Redesigning an antibody Fv against a Megasphaera flavodoxin family protein

The target was a flavodoxin family protein from Megasphaera: MNAIVVYSSQTGRTKQIAQAVVSGLPEGTPCVSVDEMPKDLSGYDCVFVGFWSDKDQADPKGQEALRQIKNDNVAVFCNPS

The starting Fv, with its heavy and light chains each numbered sequentially: VH: QVQLVQSGGEVKKPGASVKVSCKASGYSISKSILSWVRQAPGQGLEWMGWIYRMVGKEKYAQKVQGRVSMTIDTHTSTANMELRSLRSDDTAVYYCAKGPDLDFGSIFSDGMDVWGQGTTVTVSS VL: DVVMTQSPLSLPVTLGQPASISCRSSQSLVDFFGNSLLSWFQQRPGQSPRRLIYKASNRASGVPDRFSGSGSGTDFTLKISRVEAEDVGVYYCMQSRRSRFTFGGGTKVEIK

Predicted structure:
């Protein structure tokens, strides 16, 4: 079971949530910002995507990451505003 | 409190298009997955697709891929499903249904907990 | 796409007796969190469907406790402990484990 956590964070709040999420996952699970997201995610069984809510949508960088992610197993978490 | 109210029934000719509307109240329409499900007379439920505005994604059933478009207008809190190039076997009751608001978890884990009343679309020559 | 197979197609029951409906998926419905993403719906005559069970075994709000769901992975069961007249209708399982959802063919419950 092979996962990656990708987060988009402006103030650090979403990053803190991402760190908590990865702490519940297998040791060595990558936790990266959207700016460091690998272009090829096909090797992951699940992709966790964290974003903050911007006018009832994922924030702009979070939206772009979600657009690029084609995995069938996507879990999301949101920093509510 | 949470409610989905659909547009009225329609009669269409083969080759035409239909747009079915689903107005949401009592929650923000962007915050949950919204699915469209149809049921031909005397038949079972058939999932057509979903749209999830918060995450900017949609997915359609293979059978209708290329003929269907699903959109959300947040200003009017209305979801629309357009089905093009209608055939007689598209005659059905069309439902919209929402999943729960998502704080954390899989995009799809608890879909379709609130349903609209259904919209009858009849396609006849 | 995941194929969902229900049995039986028709289930005549006696009031007050138990009823059991089977659903089988062509693929495992277990997600990364260990939940089986299988829902059960009831459709009474002339009505919109209503969710009864989510994640294989959790009753939805307002659903009587005579309804229970069980199973994991690929094999699932909906049970009604004592059938009441209002339970007449068609019951559907649905998987949401894959991005394209699929329903079972339905099981029609009728009173004998």
């Amino acid at each position: 079971m092979n996962a990656i956590v990708v987060y988009s964070s402006q103030t650090g709040r979403t990053k803190q949530i991402a760190q908590a999420v990865v702490s519940g996952l297998p040791e060595g699970t990558p936790c990266v910002s959207v700016d460091e997201m690998p272009k090829d995610l096909s090797g992951y069984d699940c992709v966790f995507v964290g974003f903050w809510s911007d006018k009832d949508q994922a924030d702009p960088k979070g939206q772009e990451a979600l657009r690029q992610i084609k995995n069938d197993n996507v879990a999301v978490f949101c920093n509510p505003s | 409190q949470v409610q989905l109210v659909q547009s009225g029934g329609e009669v269409k000719k083969p080759g035409a298009s239909v747009k079915v509307s689903c107005k949401a109240s009592g929650y923000s329409i962007s915050k949950s997955i919204l699915s469209w499900v149809r049921q031909a007379p005397g038949q079972g439920l058939e999932w057509m697709g979903w749209i999830y505005r918060m995450v900017g994604k949609e997915k359609y059933a293979q059978k209708v891929q290329g003929r269907v478009s699903m959109t959300i207008d947040t200003h009017t809190s209305t979801a629309n499903m357009e089905l093009r190039s209608l055939r007689s076997d598209d005659t059905a009751v069309y439902y919209c249904a929402k999943g729960p608001d998502l704080d954390f978890g899989s995009i799809f884990s608890d879909g379709m907990d609130v349903w609209g009343q259904g919209t009858t679309v009849t396609v006849s020559s | 796409d995941v194929v969902m197979t229900q049995s039986p197609l028709s289930l005549p029951v006696t009031l007050g007796q138990p009823a059991s409906i089977s659903c089988r998926s062509s693929q495992s419905l277990v997600d990364f969190f260990g939940n089986s993403l299988l829902s059960w719906f009831q459709q009474r005559p002339g009505q919109s469907p209503r969710r009864l069970i989510y994640k294989a075994s959790n009753r939805a709000s307002g659903v009587p406790d005579r309804f229970s769901g069980s199973g994991s992975g690929t094999d699932f069961t909906l049970k009604i402990s004592r059938v009441e007249a209002e339970d007449v209708g068609v019951y559907y399982c649905m998987q949401s484990r894959r991005s394209r959802f699929t329903f079972g063919g339905g099981t029609k419950v009728e009173i004998k």

All structures and binding effects here are model predictions, and experiments might show something different.

1. The first substitution, heavy F108→R, replaced a CDR-H3 phenylalanine that only grazed target D72. The variant outperformed the starting design in silico and became the parent sequence. The arginine lay lightly against target N73, A75 and V76, while heavy F104 moved from target V21, F48 and F77 to I17 and P80. A positive charge may suit the neighborhood of an aspartate better than an aromatic ring, although no salt bridge appeared here.

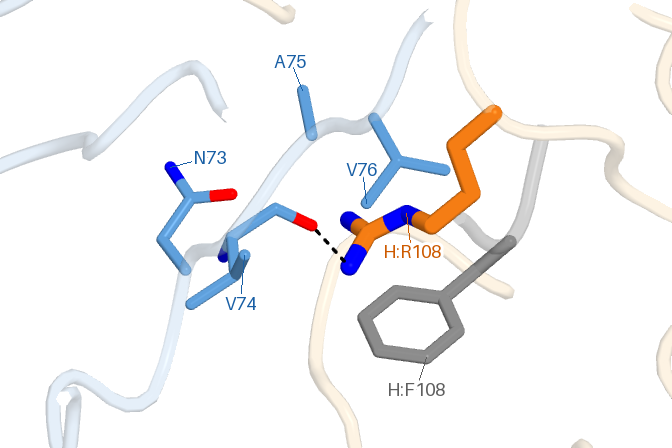
Heavy F108→R with the old binder laid onto the new pose, showing the old side chain in gray, the new one in orange and target N73, V74, A75 and V76 in blue. These views use one predicted model apiece and draw its polar contacts as dashes; the text goes by what most predictions agree on, which may be fewer bonds.

2. Light N35→D added a negative charge at a CDR-L1 position with no stable target contact. Predicted binding was about the same, and the parent sequence stayed. The aspartate did not engage the target either, which probably explains the indifference.

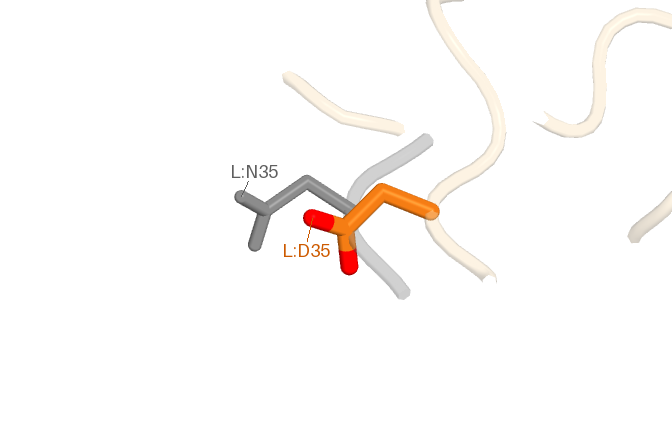
Light N35→D, with no target residue near enough to show.

3. This step paired heavy K31→R in CDR-H1 with heavy S106→N in CDR-H3. The lysine had brushed target D56, and the serine target V76, F77 and C78. The modelled interface improved, and both substitutions were carried forward. Heavy R31 had no steady partner and heavy N106 only skimmed target N73, V74 and A75, but the pose shifted, returning heavy F104 to target V21, F48 and F77. That hydrophobic packing may have helped, though neither substitution can be credited alone.

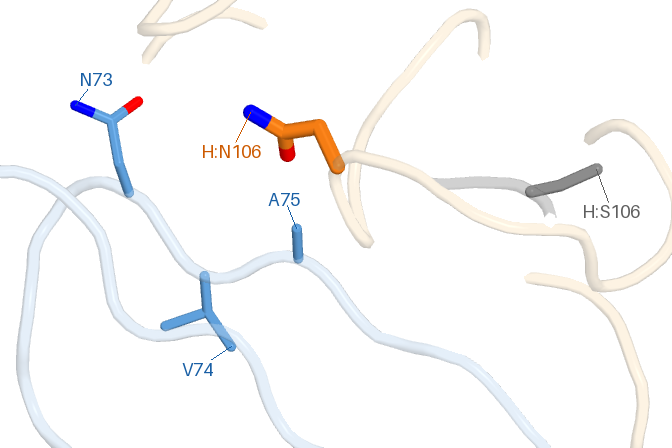
Heavy S106→N beside target N73, V74 and A75, with the old binder laid onto the new pose.

4. Heavy L34→I changed the branching of a CDR-H1 side chain that had no lasting contact with the target. The variant performed about as well as the parent sequence in silico and was not kept. Isoleucine likewise stayed out of the interface.

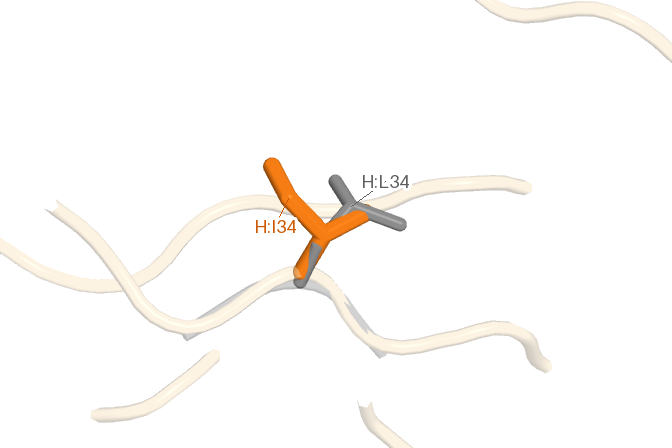
Heavy L34→I, with no target residue within drawing range.

5. Heavy R31→H, V55→W and I107→K came together. Heavy R31 had no steady contact, and heavy V55 in CDR-H2 rested on target L66. Heavy I107 in CDR-H3 packed against target V74 and V76 and shared a backbone hydrogen bond with V74. Predicted binding was far weaker, so all were dropped. In a shifted pose, the histidine grazed the target and the tryptophan reached target L66, V74 and V76, but the lysine kept none of the isoleucine's contacts. Heavy K57 also lost its hydrogen bonds to the target backbone. Placing a charge against valines is a plausible cause, though it was not tested alone.

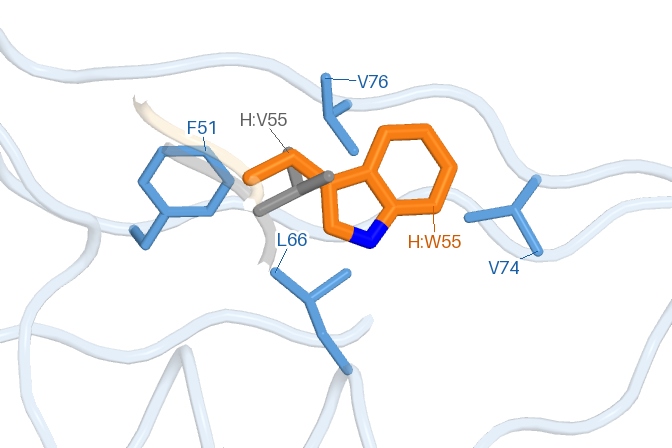
Heavy V55→W with target F51, L66, V74 and V76.

6. In CDR-H1, heavy S30→F replaced a serine that sat against target D56 and hydrogen-bonded to its backbone. The variant underperformed in silico and was set aside. Phenylalanine still touched target D56 but made no hydrogen bond, and heavy M54 lost its packing on the same residue. A small polar side chain seems to fit this loop better than a bulky ring.

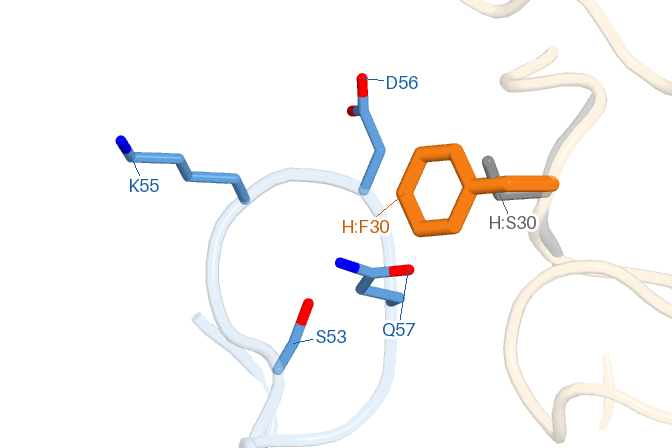
Heavy S30→F near target S53, K55, D56 and Q57.

7. Heavy D103→Y in CDR-H3 was combined with light F101→Y in CDR-L3. The aspartate had just reached target V76, while the phenylalanine had no regular partner. The modelled interface deteriorated, and the parent sequence stood. Heavy Y103 formed a backbone hydrogen bond with target C78, but heavy L102 lost its packing there, and light Y101 stayed off the target. These contacts do not reveal which substitution was responsible.

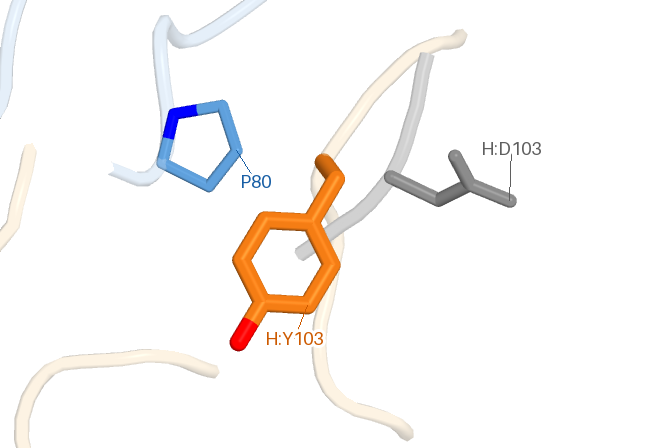
Heavy D103→Y beside target P80.

8. Heavy M54→K altered a CDR-H2 methionine that nestled against target F51, D56 and Q57 and paired its backbone with target A58. Predicted binding was weaker, and methionine was retained. Lysine preserved these contacts except the packing on target D56. Nearby, heavy S30 lost its hydrogen bond to that aspartate as heavy S28 gained one. A positive charge may be less comfortable in this partly hydrophobic spot, though the mixed changes leave the cause uncertain.

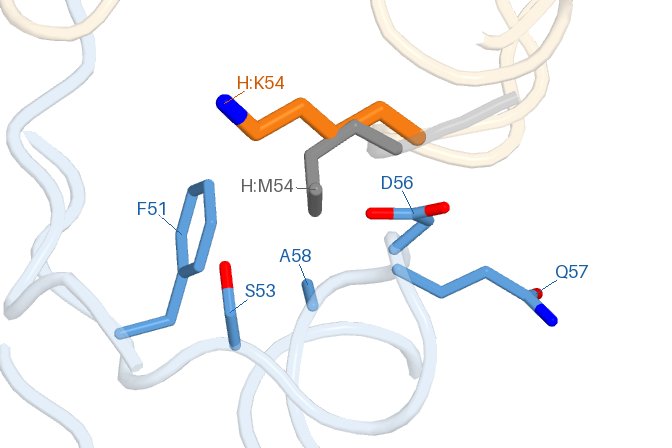
Heavy M54→K among target F51, S53, D56, Q57 and A58.

9. Next came heavy R31→L, L102→W and I107→K. The arginine had no stable partner, the CDR-H3 leucine lay against target F51 and C78, and the isoleucine held target V74 and V76. The variant underperformed by a wide margin in silico and was discarded. The new leucine grazed target D56 and the tryptophan packed against target F77 and C78. The lysine merely brushed target V76, without the backbone bond to V74. As in step 5, losing the isoleucine's grip is a likely contributor.

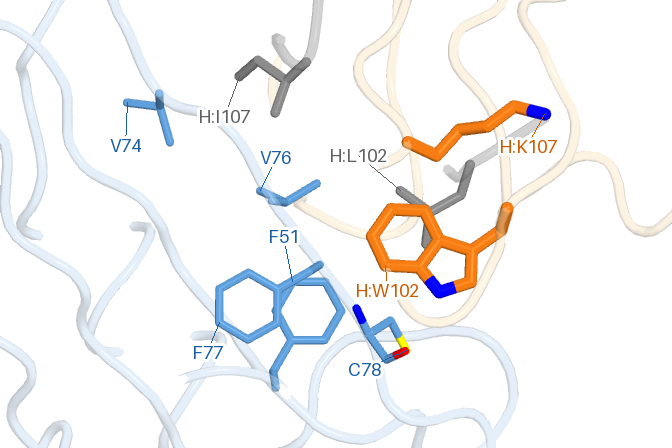
Heavy L102→W and I107→K with target F51, V74, V76, F77 and C78.

10. This step combined heavy R31→T, K57→I and I107→V. Heavy R31 lacked a steady contact, heavy K57 in CDR-H2 hydrogen-bonded to the backbone of target L66 and I69, and heavy I107 engaged target V74 and V76. The modelled interface deteriorated sharply, so nothing was kept. Threonine found no partner, and heavy I57 touched target L66 with a side chain unable to donate hydrogen bonds. The shorter valine kept target V76 but lost V74. Either loss, or both, could explain the result.

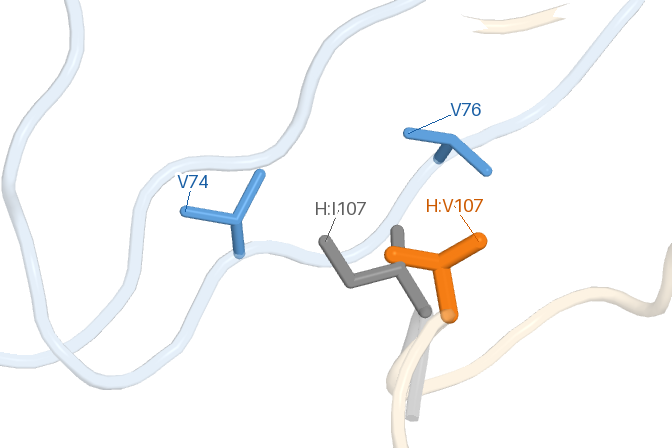
Heavy I107→V beside target V74 and V76.

11. Light F33→I replaced a CDR-L1 ring that lay against target F48 and A75. Predicted binding was weaker, and the phenylalanine stayed. Isoleucine made no lasting contact, although neighboring light F32 picked up target A75. This hydrophobic patch probably needs the reach and flat face of an aromatic side chain.

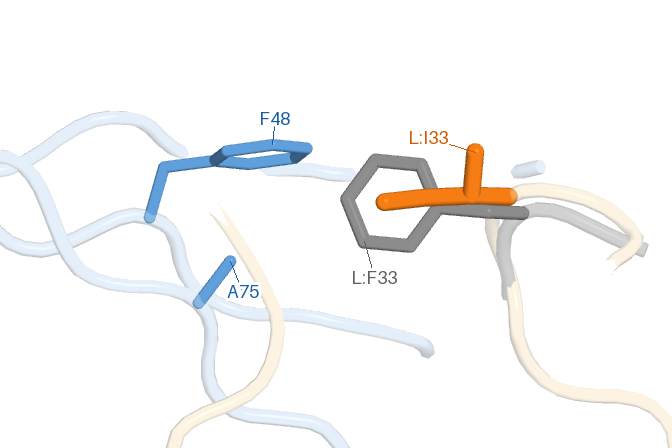
Light F33→I with target F48 and A75.

12. Heavy D103→Y returned, now with heavy G111→V in CDR-H3 and light R97→Q in CDR-L3. The aspartate had grazed target V76, the glycine had no steady contact, and the arginine formed a salt bridge with target D72. This combination outperformed the parent sequence in silico and replaced it. Heavy Y103 paired its backbone with target C78 and, unlike in step 7, also packed against target P80. Heavy V111 stayed off the target, and light Q97 only brushed target N73. Hydrogen bonds appeared from light S99 to target D72 and from heavy R31 to target S53. Aromatic rings often pack well on proline, but the tyrosine's differing outcomes suggest that its companions mattered.

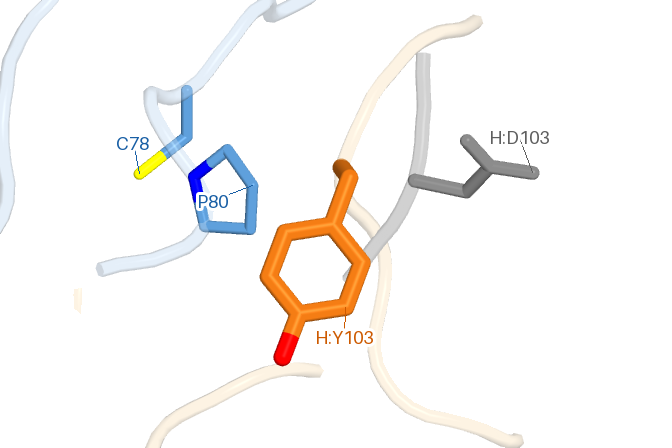
Heavy D103→Y with target C78 and P80.

13. Heavy R108→N replaced an arginine that by now formed a salt bridge with target D72 and hydrogen-bonded to its backbone and to target N73. The modelled interface deteriorated, and arginine was retained. Of those interactions, asparagine kept only the bond to the backbone. It apparently lacked the charge and length to engage the site fully.

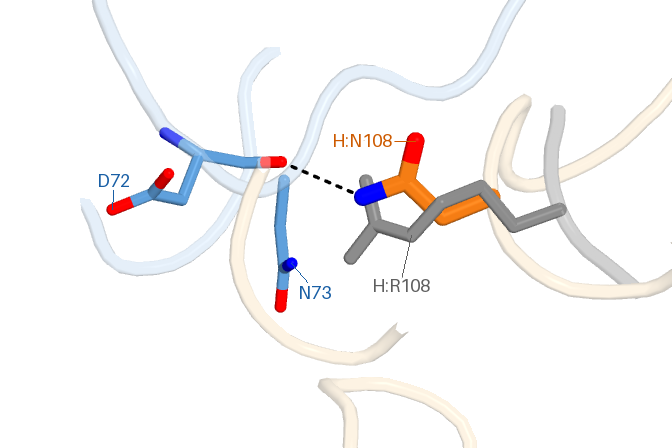
Heavy R108→N beside target D72 and N73.

14. Heavy R31→Y was paired with heavy R53→T in CDR-H2. The first arginine hydrogen-bonded to target S53, while the second both packed against and hydrogen-bonded to target Q57. Predicted binding hardly changed, leaving the parent sequence in place. Tyrosine preserved the bond to target S53 and added packing on D56, whereas threonine scarcely reached target Q57. Gain and loss may have cancelled, or both may have been minor.

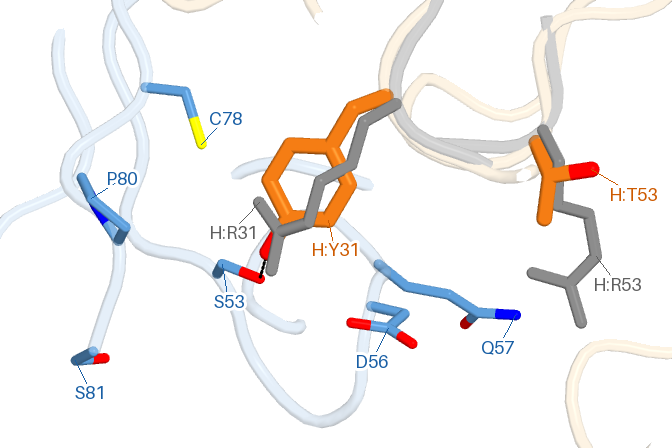
Heavy R31→Y and R53→T with target S53, D56, Q57, C78, P80 and S81.

15. Heavy G105→N and I107→Q changed CDR-H3 residues whose backbones paired with target V76 and V74, respectively. The isoleucine also packed against both valines. Predicted binding was much weaker, and the pair was rejected. Both backbone pairings disappeared, although glutamine still touched target V76 and hydrogen-bonded to its backbone. Heavy F104 also lost target F77. The polar replacements probably disturbed the loop's alignment along the strand, but their separate effects are unknown.

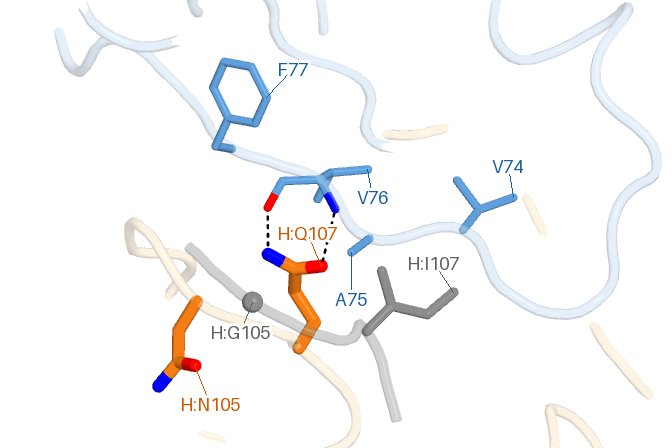
Heavy G105→N and I107→Q along target V74, A75, V76 and F77.

16. Heavy R108→W put a large aromatic group in place of the arginine bonded to target D72 and N73. In silico, the variant underperformed severely and was not kept. Tryptophan only grazed target D72, light S99 lost its hydrogen bond there, and heavy I107 lost its packing on target V74. Beyond removing the charge, as asparagine had, the ring seems to have unsettled its neighbors.

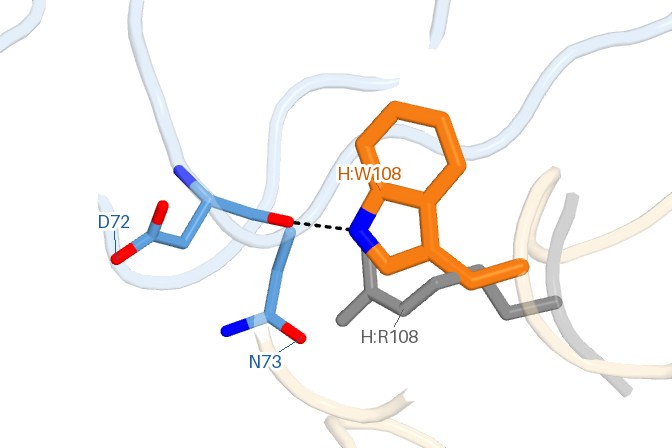
Heavy R108→W beside target D72 and N73.

17. Heavy M54→E was combined with light R98→H in CDR-L3. The methionine contacted target F51, D56, Q57 and A58, and the arginine formed a salt bridge with target D72. The modelled interface was about as good as before, so the parent sequence remained. Glutamate lost target D56 but kept the other contacts and added a hydrogen bond to target S53, while histidine made no steady contact. That new bond may explain why a charge was tolerated here but not in step 8, though the paired substitution clouds the comparison.

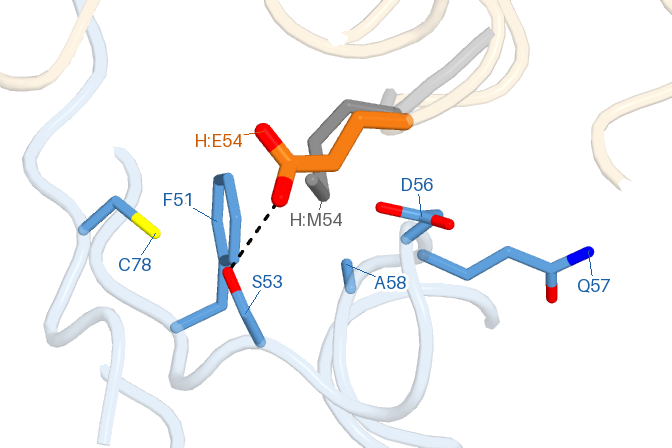
Heavy M54→E among target F51, S53, D56, Q57, A58 and C78.

The best design overall came from step 12 and carried heavy K31→R, D103→Y, S106→N, F108→R and G111→V, plus light R97→Q. It far outperformed the starting design in silico, and its interface was predicted with confidence.

Its sequence: VH: QVQLVQSGGEVKKPGASVKVSCKASGYSISRSILSWVRQAPGQGLEWMGWIYRMVGKEKYAQKVQGRVSMTIDTHTSTANMELRSLRSDDTAVYYCAKGPDLYFGNIRSDVMDVWGQGTTVTVSS VL: DVVMTQSPLSLPVTLGQPASISCRSSQSLVDFFGNSLLSWFQQRPGQSPRRLIYKASNRASGVPDRFSGSGSGTDFTLKISRVEAEDVGVYYCMQSQRSRFTFGGGTKVEIK

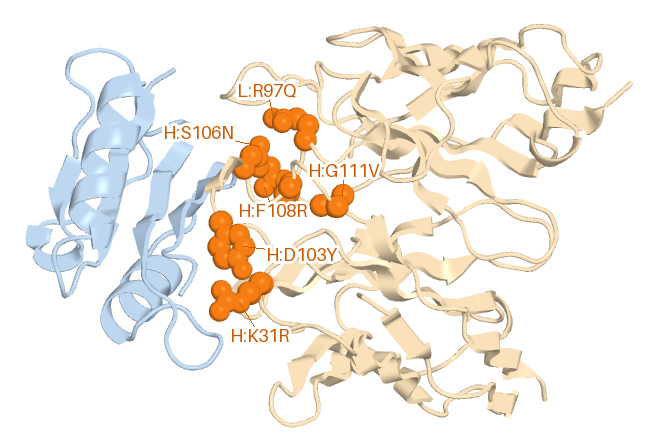
The final complex, with the target in pale blue, the binder in pale orange and side chains that differ from the start as orange spheres.

Against this target, the predictions favored a CDR-H3 running along the target strand, with heavy Y103, G105 and I107 pairing their backbones with target C78, V76 and V74. Glycine at heavy 105 and a hydrophobic isoleucine at heavy 107 look worth preserving. Every variant that replaced the isoleucine had far weaker predicted binding, although each carried other substitutions too. Aromatic rings covered the adjoining hydrophobic surface, with heavy F104 on target V21 and F77, and light F32 and F33 around target F48.

At target D72 and N73, the predictions favored a long, positive arginine at heavy 108, while the salt bridges from light R97 and R98 could each be given up alongside other substitutions. In CDR-H2, heavy M54 and V55 packed against target F51, and heavy K57 donated hydrogen bonds to the backbone of target L66 and I69. A small polar serine suited heavy 30, beside target D56.

The predictions argued against phenylalanine at heavy 30, lysine at heavy 54, asparagine or tryptophan at heavy 108, and isoleucine at light 33. Conservative substitutions outside the contact surface, at heavy 34 and light 35, made little difference.